The starting design is an antibody Fv against a STAS-like domain-containing protein from Dysgonomonas. Its heavy-chain loops rest on a largely helical face of the target.

Target sequence: MKISNIIKSNLAITYQQGEKVRDRIIKKLYHGKRATVDCGGLICMTTHFLYPITDLVLLYPKEYLEKHIRFTNISKSNADLLRRCIDNTLKLKESDT

Starting design: VH: QVQLVQSGAEVKKPGSSVKVSCKASGGSLIVFRTSWVRQAPGQGLEWMGWIFPVFGRTNYAQKFQGRVIITADESSNTAYMELNSLKSEDTAVYYCAKTPPGGFRKHKGMFRPGFDIWGQGTMVTVSS VL: DIVLTQTPLSLPVSLGDQASISCRSSQSLIKNNGYNVLHWYLQKPGQSPKLLIYKASNRASGVPDRFSGSGSGTDFTLKISRVEAEDLGVYFCSQTLQFPQITFGAGTKLELK

Co-folded model of the target and the binder:
Amino acid sequence: MKISNIIKSNLAITYQQGEKVRDRIIKKLYHGKRATVDCGGLICMTTHFLYPITDLVLLYPKEYLEKHIRFTNISKSNADLLRRCIDNTLKLKESDT
Amino acid sequence: QVQLVQSGAEVKKPGSSVKVSCKASGGSLIVFRTSWVRQAPGQGLEWMGWIFPVFGRTNYAQKFQGRVIITADESSNTAYMELNSLKSEDTAVYYCAKTPPGGFRKHKGMFRPGFDIWGQGTMVTVSS
Amino acid sequence: DIVLTQTPLSLPVSLGDQASISCRSSQSLIKNNGYNVLHWYLQKPGQSPKLLIYKASNRASGVPDRFSGSGSGTDFTLKISRVEAEDLGVYFCSQTLQFPQITFGAGTKLELK
């Protein structure tokens, strides 16, 4: 699945755009499929866009997500941002238990 | 935007069963919890249970455990609530309701969200 | 189970009045992160309930700013600064601290004098 096609933009900046991508990932996982998330063609990617997606760590075991979701064509800076969003989300899970 | 449309009113006899439908549009029901809430005439709201289809999980209020079955069908994008062994005190309007899709964040969601979208309600009358 | 007690059960008003509705919880509704997991719904005559306020003080989308929620712990208040005809109906508070288990208050009917 290509992010720019899902959100109809090369600017991945809003929470609502992130929700659309998350929901597509959830449908893939529900059908027992792996989700390949293609970040190609994006000019920018923000924490607001990423947080709905990284919130999947609150629904699924981390090991399951690592096996079933793959991000492709992602810049090093955006991959670092993605990792930071995952870490911050896991801190929220710990504090809400 | 998600909308929830319920099946029509039903008149049932005591001891029978009713199955109320709740069709979602504008989004897939697999990605959110669908709850069922009833309201007897002139009374308050009573939560019955929910289904979260992505995990195949259900949870029922203790009062309804053993009498209520909540299911979902992805192909029709429809949730169902079946209430068995009907009694006159089961006469009520039955609502389906959903939690916000992004119920994980402070802005739209919290880990324990309320109901943001409700169906129009289905009147179920149980009389002899 | 957490019990929510609403007062008054009936609140007669004139249009343009300020209205105030109370919800008291048998237990504190504060999460470890400081959130009060208390929500308010309005059910207009002949309609389904609609979310009005979430997390004690946050207005849902499309809710006018004449509605405000306040309170913390066990005591919560919903205020309407100037009542309009479209505000008439039954107001319910609800807690989700024990999610997925959910309870409602008995309701407060806002009606014309």

Structures and outcomes alike are computed, by comparing modelled interfaces, and none is measured. Numbering runs sequentially along each chain, not by an antibody scheme. Each mutant is built on and compared with the baseline, the best design so far.

## Mutant 1

Q: Heavy F104 packs on target D55 and L58. Heavy R105 forms a salt bridge with target D55, lies against Y51 and hydrogen-bonds to T89. Is heavy F104M with R105K affinity-enhancing, affinity-reducing or neutral?

A: Affinity-reducing, by prediction. No reliable pose emerges, so neither mutation can be singled out.

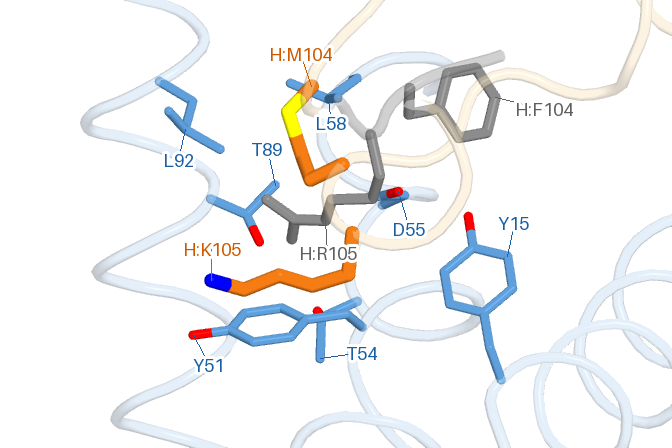
Heavy F104M and R105K overlaid on the baseline pose near target Y51, D55 and L58, with old side chains gray, new ones orange and target residues blue. Throughout, dashed lines are the polar contacts of just the one model drawn; only those that persist from model to model count as bonds in the text.

## Mutant 2

Q: Heavy V31 contacts target D23 and I26, and heavy V54 also meets I26. Is heavy V31H with V54N worth making for tighter binding?

A: No, it is predicted to bind worse. Its placement is uncertain, but polar groups may suit the greasy target I26 poorly.

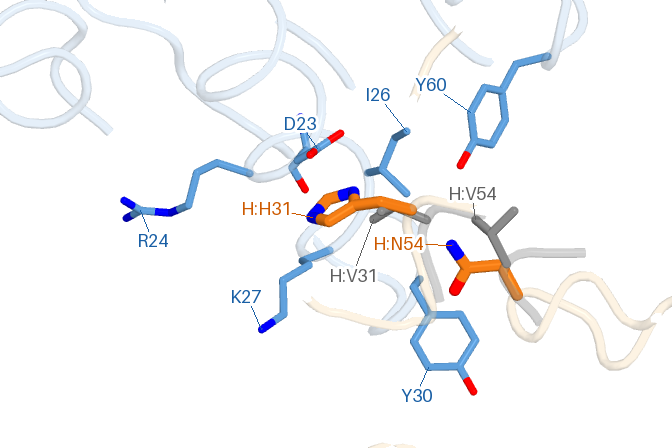
Heavy V31H and V54N overlaid on the baseline pose near target D23, I26 and Y60.

## Mutant 3

Q: Heavy P53 grazes target Y30, and heavy R105 pairs with target D55. How would heavy P53R with R105K change the interaction?

A: It is expected to weaken it. The model finds no dependable arrangement. Losing proline might loosen CDR-H2, though R105K also appears in the weaker first mutant.

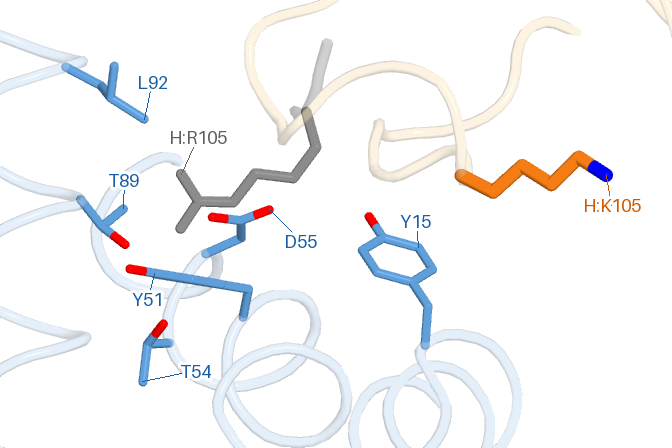
Heavy R105K overlaid on the baseline pose near target Y51, D55 and T89.

## Mutant 4

Q: Heavy S28 only brushes target K27. Is heavy S28V going to bind worse?

A: Yes, worse in the model, and the pose becomes doubtful. So faint an original contact does not explain this.

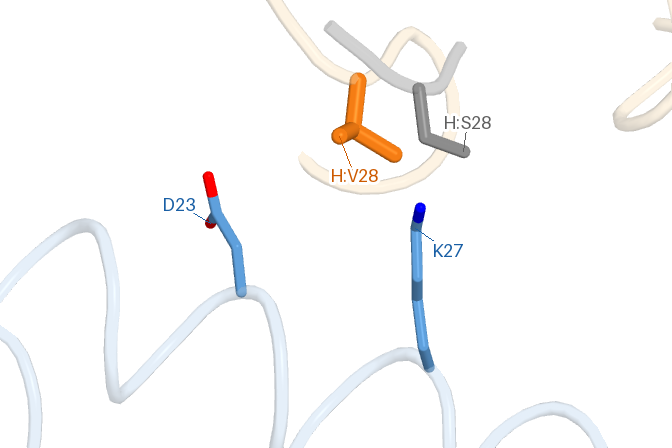
Heavy S28V beside target D23 and K27.

## Mutant 5

Q: Heavy V54 rests on target I26, while heavy G102 has no lasting contact. With heavy V54Y and G102K, would the antibody hold on more firmly?

A: No, less firmly, the prediction says. No pose is trustworthy; the tyrosine may crowd the interface, or CDR-H3 may need glycine's flexibility.

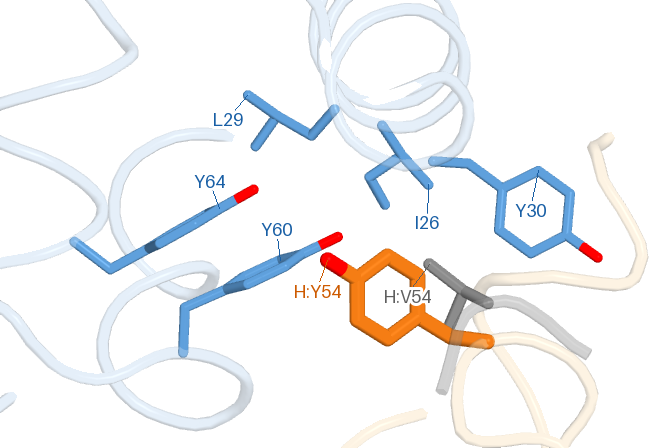
Heavy V54Y among target I26, Y30 and Y60.

## Mutant 6

Q: Return to heavy V31, on target D23 and I26, and heavy V54, on I26. What is the impact of heavy V31K with V54D?

A: Negative, by prediction. Lysine might seem a partner for target D23, but the complex never settles convincingly. Burying charges beside target I26 is plausibly costly.

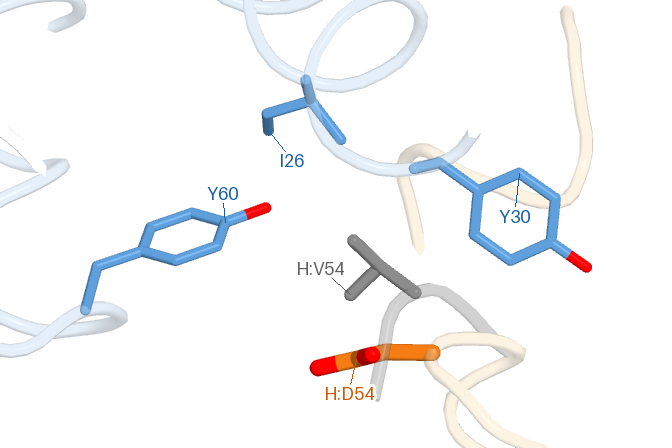
Heavy V54D overlaid on the baseline pose near target I26, Y30 and Y60.

## Mutant 7

Q: Heavy S28 skims target K27, and heavy I30 packs on target K27 and Y30. How would you classify heavy S28I with I30S?

A: As affinity-reducing in the model, with no credible pose. Serine may give up useful packing, although a branched residue at heavy 28 has already fared worse alone.

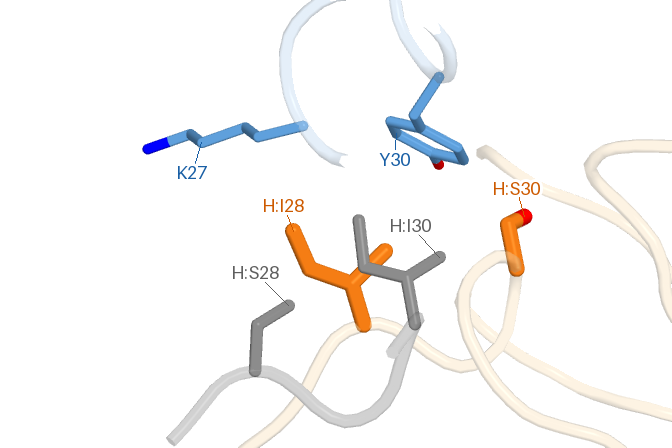
Heavy S28I and I30S beside target K27 and Y30.

## Mutant 8

Q: Heavy F55 lies on target L59 and Y60, and heavy R105 engages target Y51, D55 and T89. Is heavy F55W with R105D worth synthesizing?

A: Yes, it is predicted to bind better, and both mutations enter the baseline. Heavy W55 packs on target L59 and hydrogen-bonds to its backbone, while heavy D105 merely grazes target Y15. Heavy F104 gains target Y51 and L92, and heavy V54 gains target Y60. Better aromatic packing may outweigh the lost salt bridge, but neither mutation is tested alone.

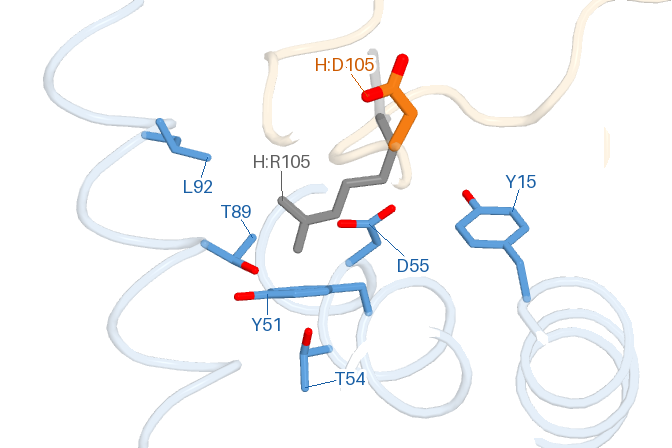
Heavy R105D near target Y15, Y51, D55 and T89.

## Mutant 9

Q: Heavy P53 now packs on target Y30. Heavy F104 sits against target Y51 and L92, its backbone hydrogen-bonded to Y15 and D55. What would heavy P53I with F104L do to the interaction?

A: Weaken it, according to the model, which cannot place this mutant reliably. Proline's rigidity or phenylalanine's flat ring may matter more than hydrophobicity alone.

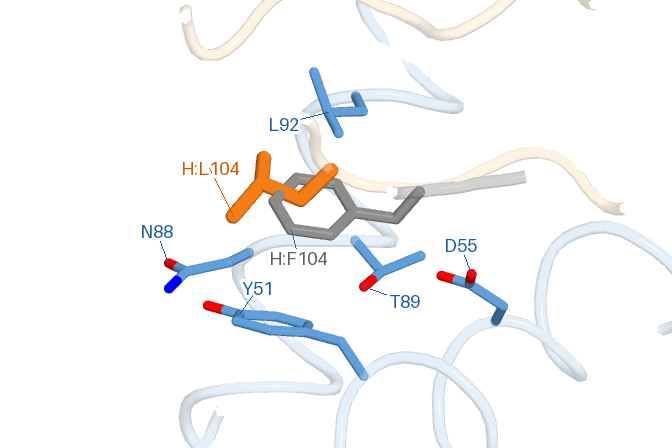
Heavy F104L near target Y51, D55 and L92.

## Mutant 10

Q: Light K31 makes a salt bridge with target D96 and a hydrogen bond to its backbone. Will light K31R bind worse?

A: No, about equally by prediction, so the baseline stays. Arginine keeps the salt bridge, suggesting either positive residue serves. The backbone bond goes, as does packing of heavy F104 on target Y51 and heavy M110 on target D96.

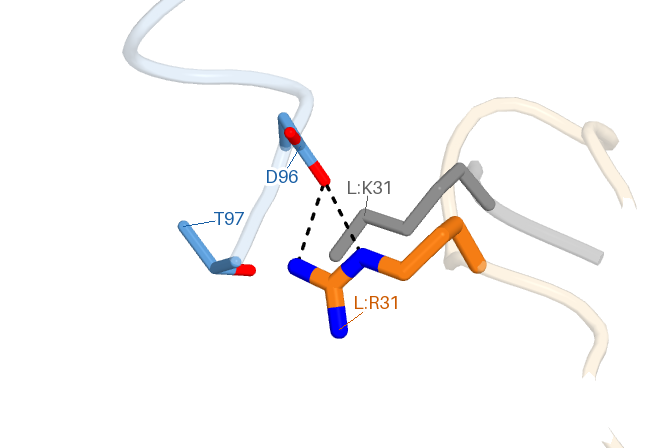
Light K31R beside target D96 and T97.

## Mutant 11

Q: Heavy V54 currently leans on target Y60. Would heavy V54G grip more firmly?

A: Yes, far more firmly in the model, and it becomes the baseline. Glycine only skims target I26, Y30 and Y60, but heavy F52 gains target I26 and Y60, and heavy V31 reaches target K27. Heavy W55 loses its hydrogen bond to target L59. Removing the side chain probably lets its neighbours settle closer.

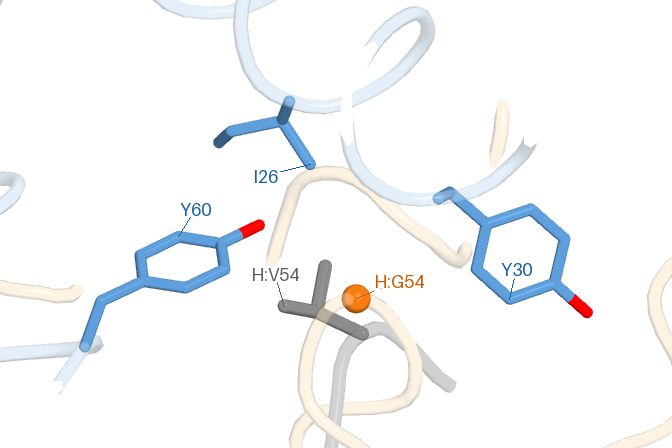
Heavy V54G among target I26, Y30 and Y60.

## Mutant 12

Q: Heavy I30 covers target K27 and Y30, and heavy F111 rests on target L58. How would you describe the impact of heavy I30F with F111I?

A: Negative, the model suggests. Heavy F30 keeps only target Y30, and heavy I111 has no steady partner. Heavy G103 loses a backbone hydrogen bond to target D55. Light K31 switches from target D96 to E94, and heavy R33 takes up D96. The new salt bridges apparently do not repay the losses.

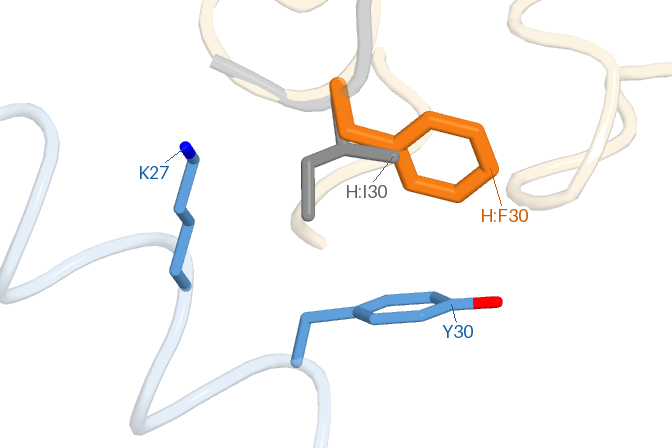
Heavy I30F beside target K27 and Y30.

## Mutant 13

Q: Heavy V31 touches target D23, I26 and K27, and heavy P101 touches target R22 and L59. Does heavy V31N with P101L enhance affinity, reduce it or neither?

A: It is predicted to be neutral, leaving the baseline unchanged. Heavy L101 keeps proline's partners, while heavy N31 retains only target D23. Target I26 loses heavy F52 but gains heavy I30, which may compensate.

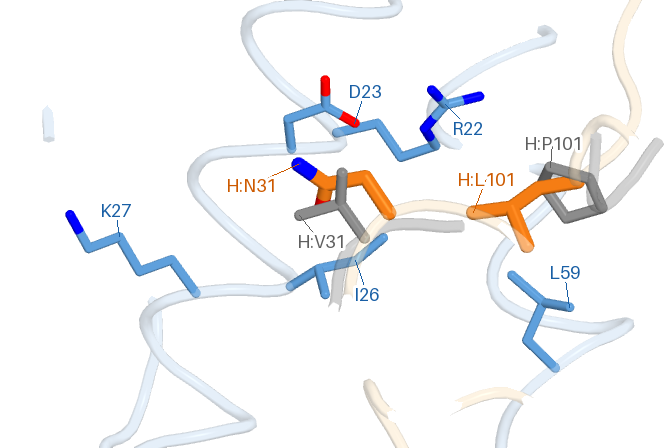
Heavy V31N and P101L near target R22, D23, I26 and L59.

## Mutant 14

Q: Heavy P101 lies against target R22 and L59, and heavy R112 has no regular contact. Is heavy P101L with R112M worth making?

A: Yes, tighter binding is predicted, and both join the baseline. Heavy L101 meets the same target residues, and heavy M112 just brushes target D96. Leucine may fill the space better, but the contacts reveal little and neither mutation is isolated.

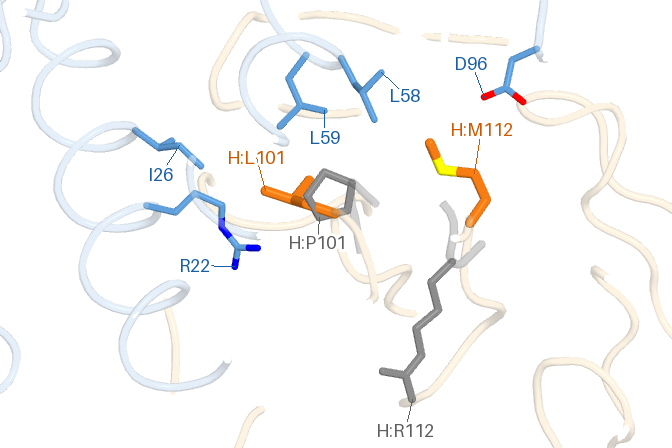
Heavy P101L and R112M near target R22, L59 and D96.

## Mutant 15

Q: Heavy V31 packs on target D23, I26 and K27, and heavy G54 skims target I26, Y30 and Y60. How would heavy V31L with G54V alter the interaction?

A: It is predicted to weaken it greatly. The pose shifts, heavy L31 loses target K27, and heavy V54 presses on target Y60. Heavy F52 leaves target I26 and Y60, and light K31 loses its salt bridge to target D96, although heavy E74 gains a hydrogen bond to target H31. Valine may act as a wedge, though leucine could contribute.

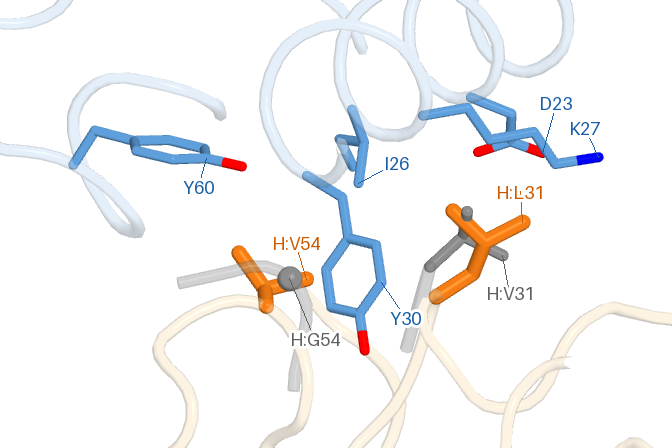
Heavy V31L and G54V near target D23, I26, K27 and Y60.

## Mutant 16

Q: Heavy G54 makes only glancing contact with target I26, Y30 and Y60. Is heavy G54T going to bind worse?

A: Yes, far worse by prediction. Threonine packs on and hydrogen-bonds to target Y60, and heavy E74 again bonds to target H31. Yet heavy F52 and light K31 suffer the same losses as before. This lone mutation suggests that bulk here obstructs the fit, even when it adds a hydrogen bond.

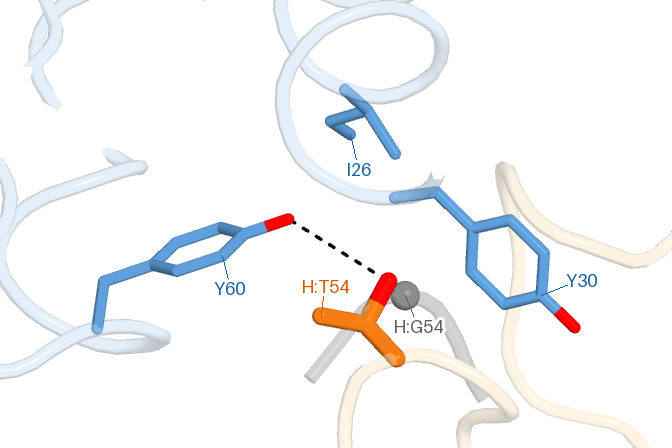
Heavy G54T among target I26, Y30 and Y60.

## What the target wants

The best design is mutant 14, carrying heavy V54G, F55W, P101L, R105D and R112M. It is confidently modelled and predicted to bind far better than the start.

Final design: VH: QVQLVQSGAEVKKPGSSVKVSCKASGGSLIVFRTSWVRQAPGQGLEWMGWIFPGWGRTNYAQKFQGRVIITADESSNTAYMELNSLKSEDTAVYYCAKTPLGGFDKHKGMFMPGFDIWGQGTMVTVSS VL: DIVLTQTPLSLPVSLGDQASISCRSSQSLIKNNGYNVLHWYLQKPGQSPKLLIYKASNRASGVPDRFSGSGSGTDFTLKISRVEAEDLGVYFCSQTLQFPQITFGAGTKLELK

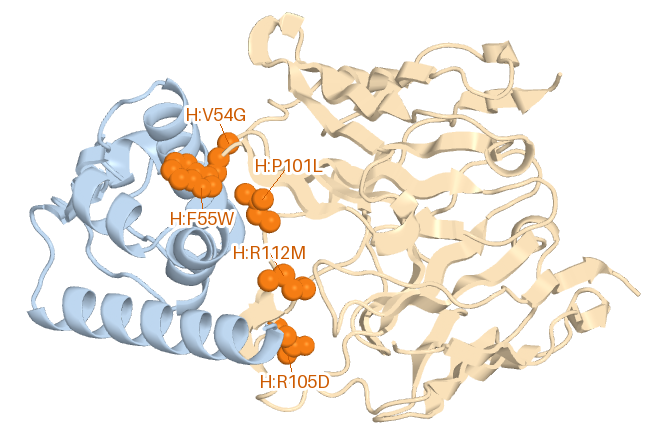
The final complex, with the target pale blue, the antibody pale orange and the side chains that differ from the start as orange spheres.

The predictions favor hydrophobic packing with room to close. The clearest preference is glycine at heavy 54, beside aromatics: heavy F52 on target I26, L59 and Y60, and heavy W55 on target Y60, P61 and Y64. Aliphatic heavy I30 and V31 cover the target helix from D23 to Y30, where framework heavy E74 also rests.

In CDR-H3, they favor nonpolar heavy L101 on target R22 and L59, aromatic heavy F104 on target Y51, and heavy M110 on target L92. Positive light K31 pairs with target D96, while light N32 meets target S95.

The models argue against a side chain at heavy 54 and valine at heavy 28. More tentatively, since the evidence comes from paired mutations, they discourage replacing heavy I30, P53 or F104. An extra hydrogen bond or salt bridge is not expected to help if it costs the surrounding fit.